A nanobody against an IS200-like transposase domain

Our target is a transposase IS200-like domain-containing protein from Eubacteriales. The site is a set of strands rich in aromatic residues and histidines, bordered by helices and loops that carry charged side chains.

Here is the target: MDKERELPQRKRLRLQNFNYSSSGAYFITICTKDRKILFSPVGADSISARMVERTFFETIQQYDGVDSPIYVVMPNHFHAIITISRADMESAPTVSEIVQAFKRYSTVEYVKMVKEGKLPSFDKQIWQRSFYDHVIRNRDDYNEIYKYIYENPMKWKFDQLYTEE

And here is our starting binder, a 119-residue nanobody: ELQLVESGGGLVQAGGSLTVSCAASGFTVSDNPVGWSRQAPGKERELVAAIITSSITLYADTVKGRFTISRDNAKNTLYLQMNSLKPEDTAMYYCAKNSGQDLDRIDYWGQGTQVTVSG

Folding the sequences together gives this model.
Amino acid sequence: MDKERELPQRKRLRLQNFNYSSSGAYFITICTKDRKILFSPVGADSISARMVERTFFETIQQYDGVDSPIYVVMPNHFHAIITISRADMESAPTVSEIVQAFKRYSTVEYVKMVKEGKLPSFDKQIWQRSFYDHVIRNRDDYNEIYKYIYENPMKWKFDQLYTEE
Amino acid sequence: ELQLVESGGGLVQAGGSLTVSCAASGFTVSDNPVGWSRQAPGKERELVAAIITSSITLYADTVKGRFTISRDNAKNTLYLQMNSLKPEDTAMYYCAKNSGQDLDRIDYWGQGTQVTVSG
């Protein structure tokens, strides 16, 4: 089996068989500074959104036992489920460590692309300093959050159409 | 007409606890994303905690483990229990209703309730 085929199968298996009582699972949200629209439009062709997706994947690959069954890059925020296996929780990274690494690496990549003329500049920082999380405790909680992330792009489009200032 | 009325703020010593509450009218707290934000002097307003769906709650990393958001649907009231308070938690605390189903927009704010934590 080639590596690309194994990756989708592994993620699907983890989604179906994840033991929520013995492993850490976390819903995380990271917002852009001042909710600035940096990753628009929502869709496959956003250069900055693709960079954020790739950077997130590369970040979690640096940690043994860390995975993400679903994530989404929204124009002004990022959502993900992060799982951390408990084989050796004393040596496992914290969610905060993973989030901070992702913020730093994605900022470095964004700056690089600005210097290459591919993205517009930004004022001081890309991400809000804080991040937000929710500890996932059972399968029902997991399924609800998965659906929330999955549906988020469509809800963004509706919110833009029906909310005016 | 939509209203959010915060109460329960006050002066508390570092390490202490305090509960703030928000009475809502004009919408149902159980059917809407709701949350608590805070603003310290000279700083931007930040979301502290939110209930996004019936079971999804979010906490800023700076308050996780110390603050608990909850609601009483019968009273249409939102709460924030704050434990192990620090001077940096000093702020005006606002109850908020988000538009849509996400953190991208906050539609309404109450008048706020002041929480002051002294060392």

At the outset, the binder's CDR2 loop runs along target Y132 to H134 and reaches F27 and E144, while CDR3 lies against target H77, H79, Y148 and W156. Numbering is sequential along each chain and follows no antibody scheme. All the structures and binding outcomes we discuss are computed, not measured.

Step 1. With I56Y and S99G, predicted affinity is lower than for the start. In CDR2, I56 rests against target F27, E144 and I145, while S99 in CDR3 only grazes target T163. Tyrosine may fit the isoleucine's space poorly, but the variant has no reliable pose to show us. The start remains the running best.

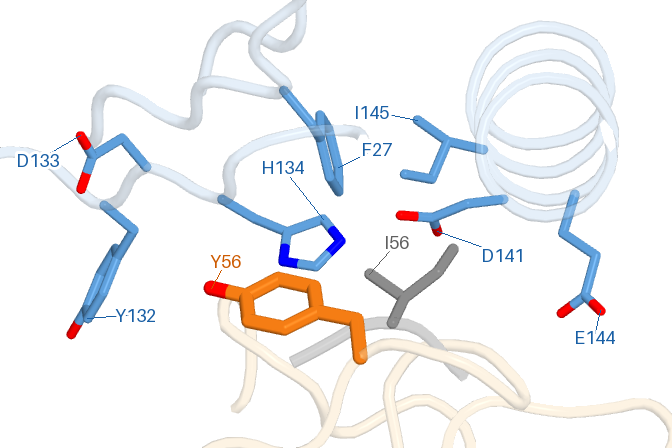
I56Y near target F27, E144 and I145, with the old side chain gray, the new one orange and target residues blue. Only one of the repeated predictions is pictured each time, with dashes for its possible hydrogen bonds; the text follows the consensus of the predictions, so the two can differ.

Step 2. If we make L58V and G100K, the binder is predicted to bind far worse. L58 in CDR2 leans on target F27, and G100 in CDR3 brushes target D159. Valine shortens one side chain and lysine adds a long, charged one, but without a trustworthy structure we can blame neither.

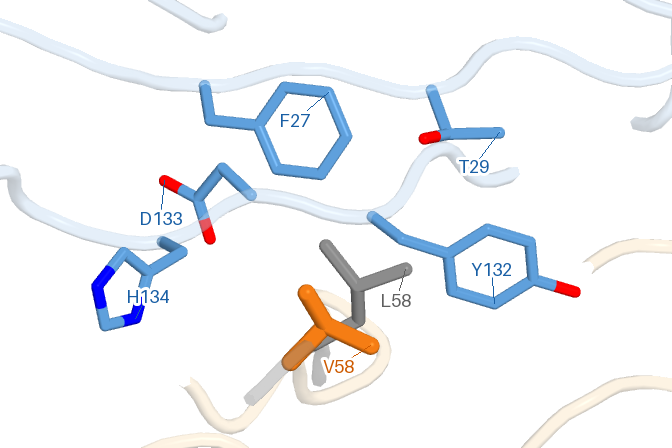
L58V beside target F27, Y132 and H134.

Step 3. The G100K and D104T changes badly hurt predicted binding. Binder D104 sits against target H77 and W156, near the like charge of D159. Threonine should ease that repulsion and lysine could complement the acid, so the old contacts don't explain the loss, and the new pose is uncertain.

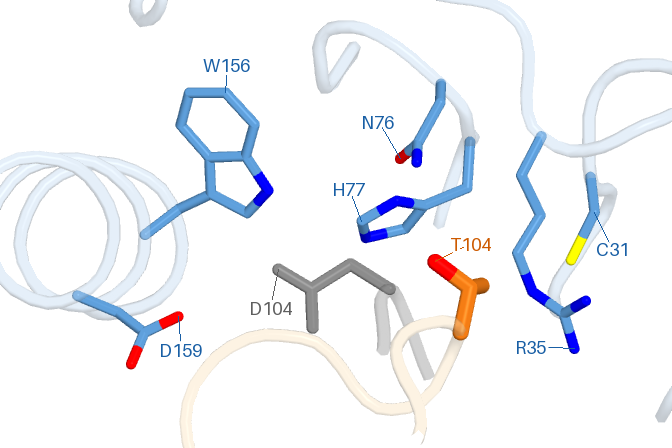
D104T among target H77, W156 and D159.

Step 4. Honestly, the I52L, S55T, D102G and D104Y mutant looks like a big step backward in the prediction. Binder D102 hydrogen-bonds to target H77, H79, Y148 and N152, a network glycine could hardly keep. That is one plausible cost, but the binder's I52 on target Y148 and S55 on target E144 change too, and no dependable pose emerges.

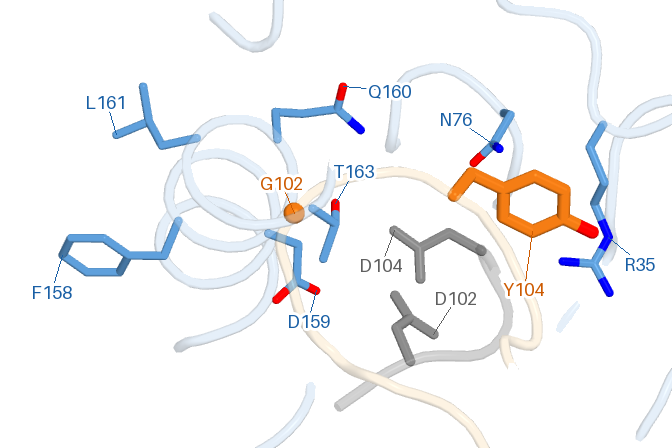
D104Y and D102G laid onto the earlier pose, near target R35, N76 and D159.

Step 5. For L58F with Y59F, the computed effect is strongly unfavorable, and the placement is unclear. Binder Y59 pairs with target D133 through its backbone, which phenylalanine could also do. We might therefore suspect the larger ring at 58 of crowding target F27, though the changes aren't separated.

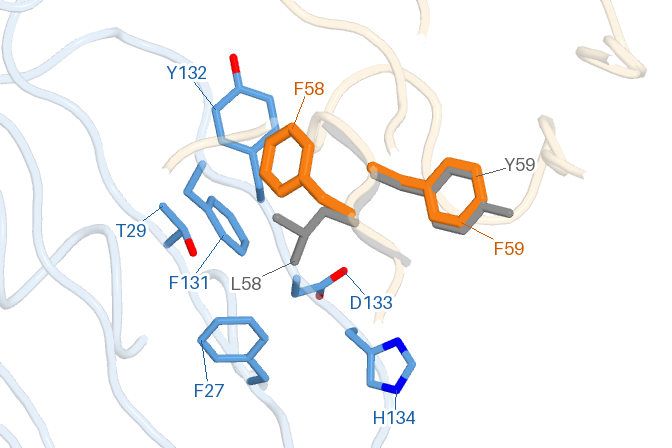
L58F and Y59F laid onto the earlier pose, beside target F27 and D133.

Step 6. Carrying S55G and D104L, the binder is expected to attach less firmly. Glycine gives up the hydrogen bond to target E144, and binder T53 loses its bond there too. Residue 104 trades target H77 and W156 for C31 and R35. Perhaps the lost polar contacts outweigh the new packing. We still build on the start.

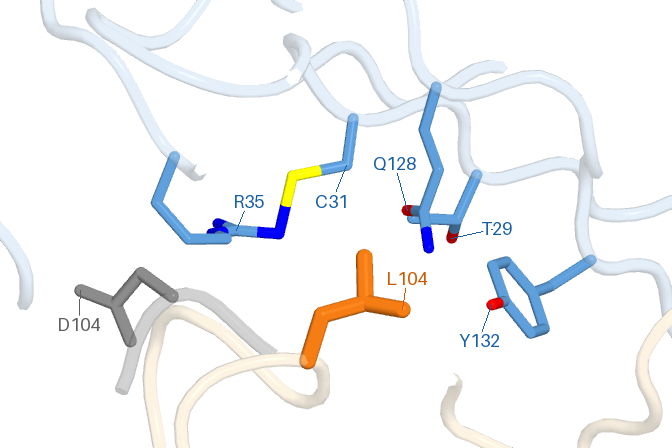
D104L near target C31 and R35, with the old binder laid onto the new pose.

Step 7. With T57S and D104W, predicted affinity is higher. Serine keeps the backbone hydrogen bond to target H134. Tryptophan spreads across target T29, C31, H77, H79 and Y132, with a backbone hydrogen bond to N76. Broader packing and the removal of an acid near target D159 probably help, although binder D102 and L103 shed some contacts. Both changes go forward.

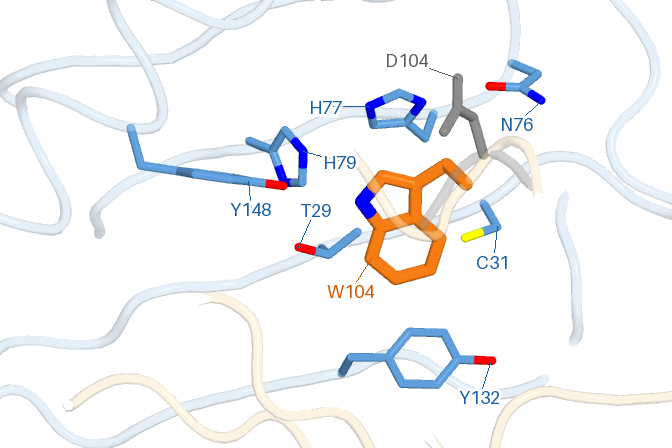
D104W among target T29, C31, H77, H79 and Y132.

Step 8. If we make I56Y, S57A, Q101V and I106Q, the binder is predicted to bind far worse. The pose shifts. Tyrosine reaches target F27 but leaves E144 and I145, residue 57 loses its bond to target H134, and residue 101 moves from target K155 to H77. Binder Q106 holds nothing steadily, and framework L47 releases target Y132, suggesting a loosened grip along that strand.

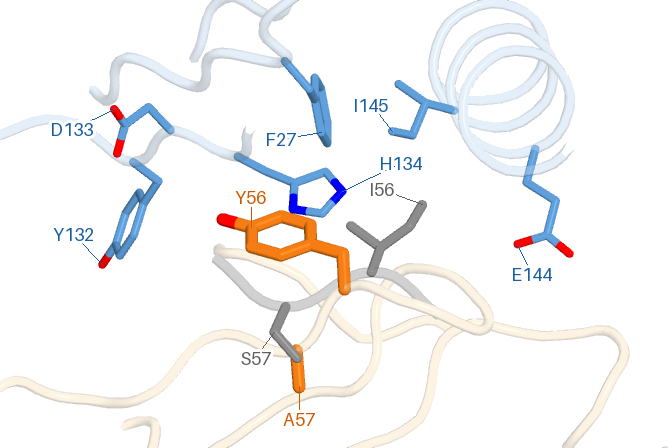
I56Y and S57A near target F27, H134 and E144.

Step 9. The S99G and L103F changes help predicted binding. Neither old residue has a lasting contact, glycine gains none, and phenylalanine only grazes target Y148, so direct contacts explain little. CDR3 may settle differently, since its Q101 now touches target F158, its D102 bonds to target D159, and its W104 bonds to target Y148. This becomes the running best.

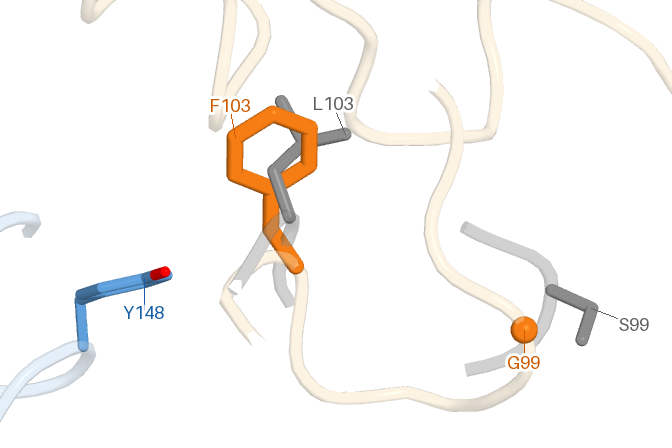
S99G and L103F with target Y148.

Step 10. The W104G and R105E mutant looks like a predicted setback. Glycine gives up the tryptophan's broad packing and makes only a backbone hydrogen bond to target R35. Binder R105 lies against target W156 and D159, whereas glutamate finds no stable partner, perhaps repelled by that aspartate. We keep neither change.

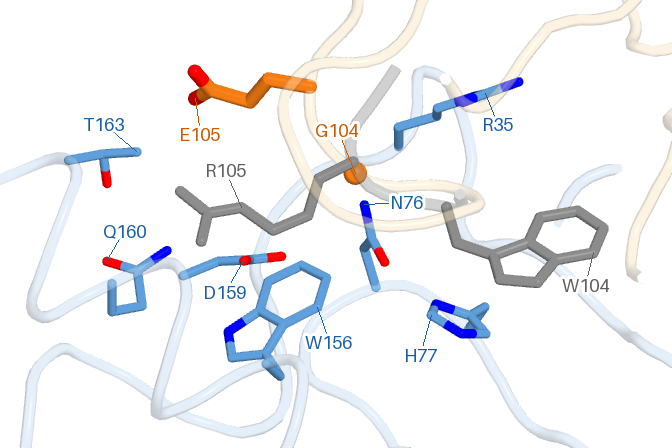
W104G and R105E near target R35, W156 and D159.

Step 11. With S55G, Y59P, Q101A and D102K, predicted affinity is far lower, and the pose is unresolved. Proline lacks an amide hydrogen and could disrupt backbone pairing with target D133. Glycine removes the hydroxyl facing target E144, alanine trims the side chain on target K155 and F158, and lysine reverses the charge beside target N152. Any of these could matter.

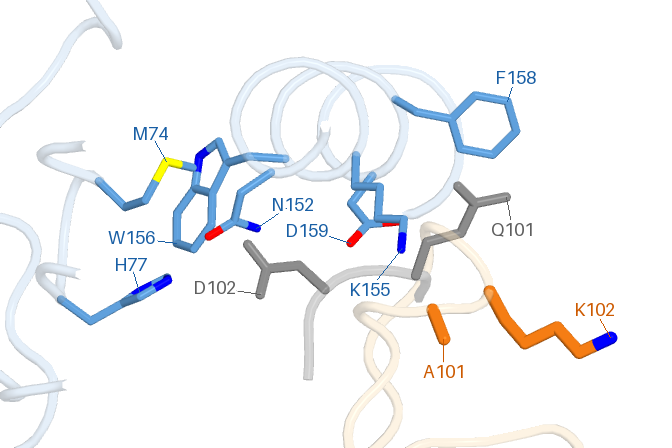
D102K and Q101A laid onto the earlier pose, near target N152, K155 and D159.

Step 12. For L58R with R105E, the computed effect is strongly unfavorable. Binder L58 nestles among target F27, Y132, D133 and H134, where burying a charge is probably costly. R105E again brings an acid toward target D159. With no credible pose, both explanations remain inferences.

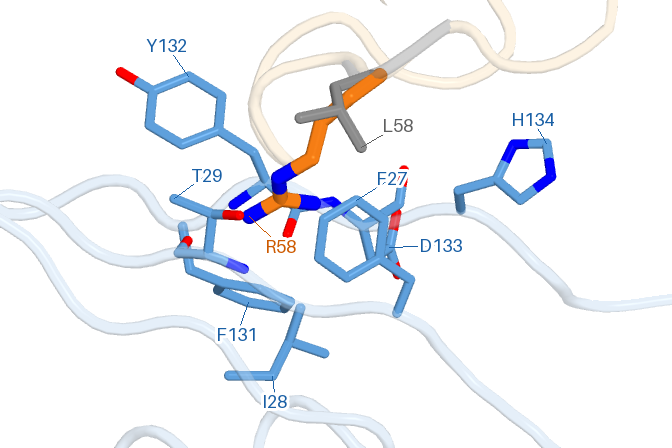
L58R laid onto the earlier pose, beside target F27, Y132 and H134.

Step 13. Carrying S54K, S57T, L58V and W104T, the binder is expected to attach more firmly. Lysine only skims target E144, though the charges are complementary, and T57 keeps the bond to target H134. Valine retains just target F27, and T104 just target C31. These shrinking contacts don't explain the gain, but neighbors may fit better: binder I56, Q101 and D102 add packing on target D141, D159 and H77, respectively. All four changes go forward.

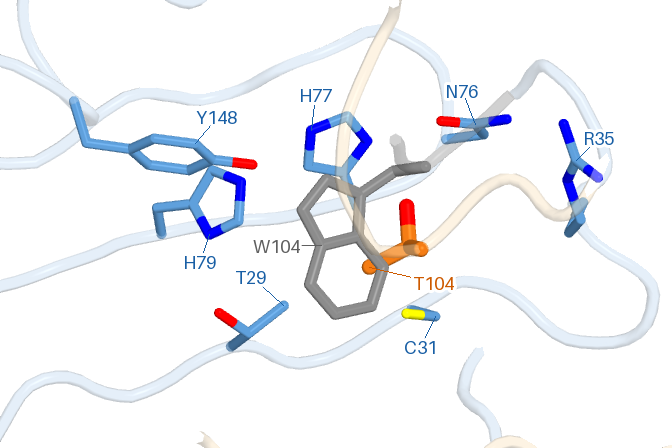
W104T among target C31, H77 and H79.

Step 14. If we make G100K and F103Y, the binder is predicted to bind about equally well. In the running best, F103 now sits against target F27, T29, H79, Y132 and Y148. Tyrosine keeps the first two and adds a hydrogen bond to target T29, possibly an even trade. Lysine hardly reaches target D159. The running best stays.

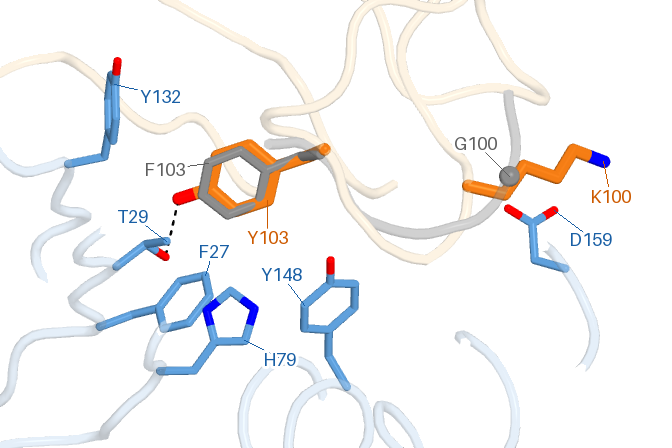
F103Y and G100K with target F27, T29, Y148 and D159.

Step 15. The I52V, F103R, R105K and D107Y changes severely hurt predicted binding, leaving no reliable pose. Arginine puts a charge into the largely aromatic surroundings of binder F103, which makes it our main suspect. But the binder's I52 on target F27 and R105 on target R35 also change, as does the unengaged D107.

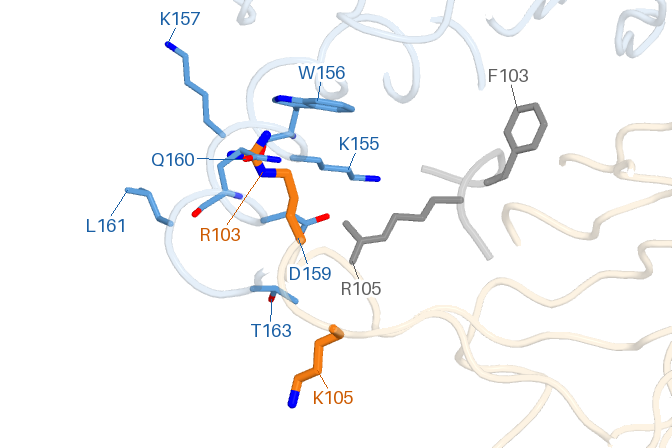
F103R and R105K laid onto the earlier pose, near target K155, W156 and D159.

Step 16. Honestly, the K54H, V58L, Y59K and T104E mutant looks like a major predicted setback. Residues 54 and 59 keep their contacts, and leucine adds some. Glutamate reaches target R35 and W156 but sits near the like charge of D159. That repulsion may unsettle CDR3, where F103 loses target F27 and its bond to target Y148.

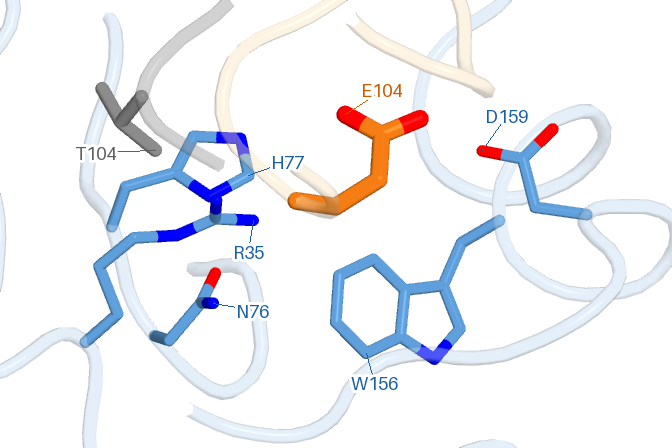
T104E near target R35, W156 and D159, with the old binder laid onto the new pose.

Step 17. For T53G with V58E, the computed effect is strongly unfavorable. Glycine removes a hydrogen-bonding partner for target E144, and glutamate puts a charge where valine meets target F27. Both seem costly, though the variant can't be placed with confidence.

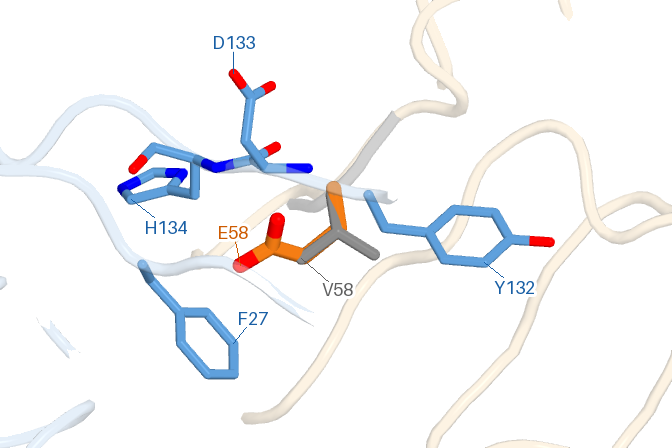
V58E laid onto the earlier pose, beside target F27 and D133.

The best design overall comes from step 13. It differs from the start by S54K, L58V, S99G, L103F and D104T, ranks far above it in predicted binding, and has a confidently modelled interface.

Here is its sequence: ELQLVESGGGLVQAGGSLTVSCAASGFTVSDNPVGWSRQAPGKERELVAAIITKSITVYADTVKGRFTISRDNAKNTLYLQMNSLKPEDTAMYYCAKNGGQDFTRIDYWGQGTQVTVSG

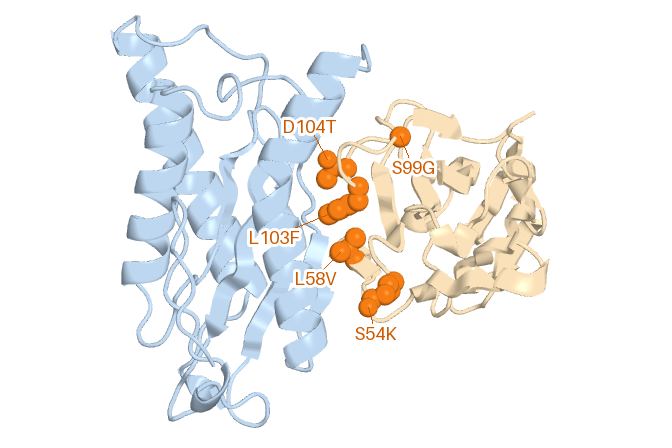
The final complex, with the target pale blue, the binder pale orange and side chains that differ from the start as orange spheres.

So what does this target want? The predictions favor a binder that follows the target's F131 to H134 stretch with backbone hydrogen bonds from its own L47, T57, Y59 and D61. Framework E44 and K64 add salt bridges to target K33 and D133. In CDR2, they favor hydroxyls at 53 and 55 near target E144, aliphatic side chains at 52 and 58 against target F27, and isoleucine at 56 against the target helix around I145.

In CDR3, they favor aspartate at 102 bonding to target H79, Y148 and N152, an aromatic ring at 103 on target F27 and T29, and an uncharged threonine or tryptophan at 104 by target C31.

They disfavor variants with a charge at 58 or 103, glycine at 53 or 55, or acids at 104 and 105 near target D159. Every step combines changes, so these preferences are inferences, and context matters: valine at 58 and threonine at 104 each appear in a variant predicted to be far worse, and also in the best.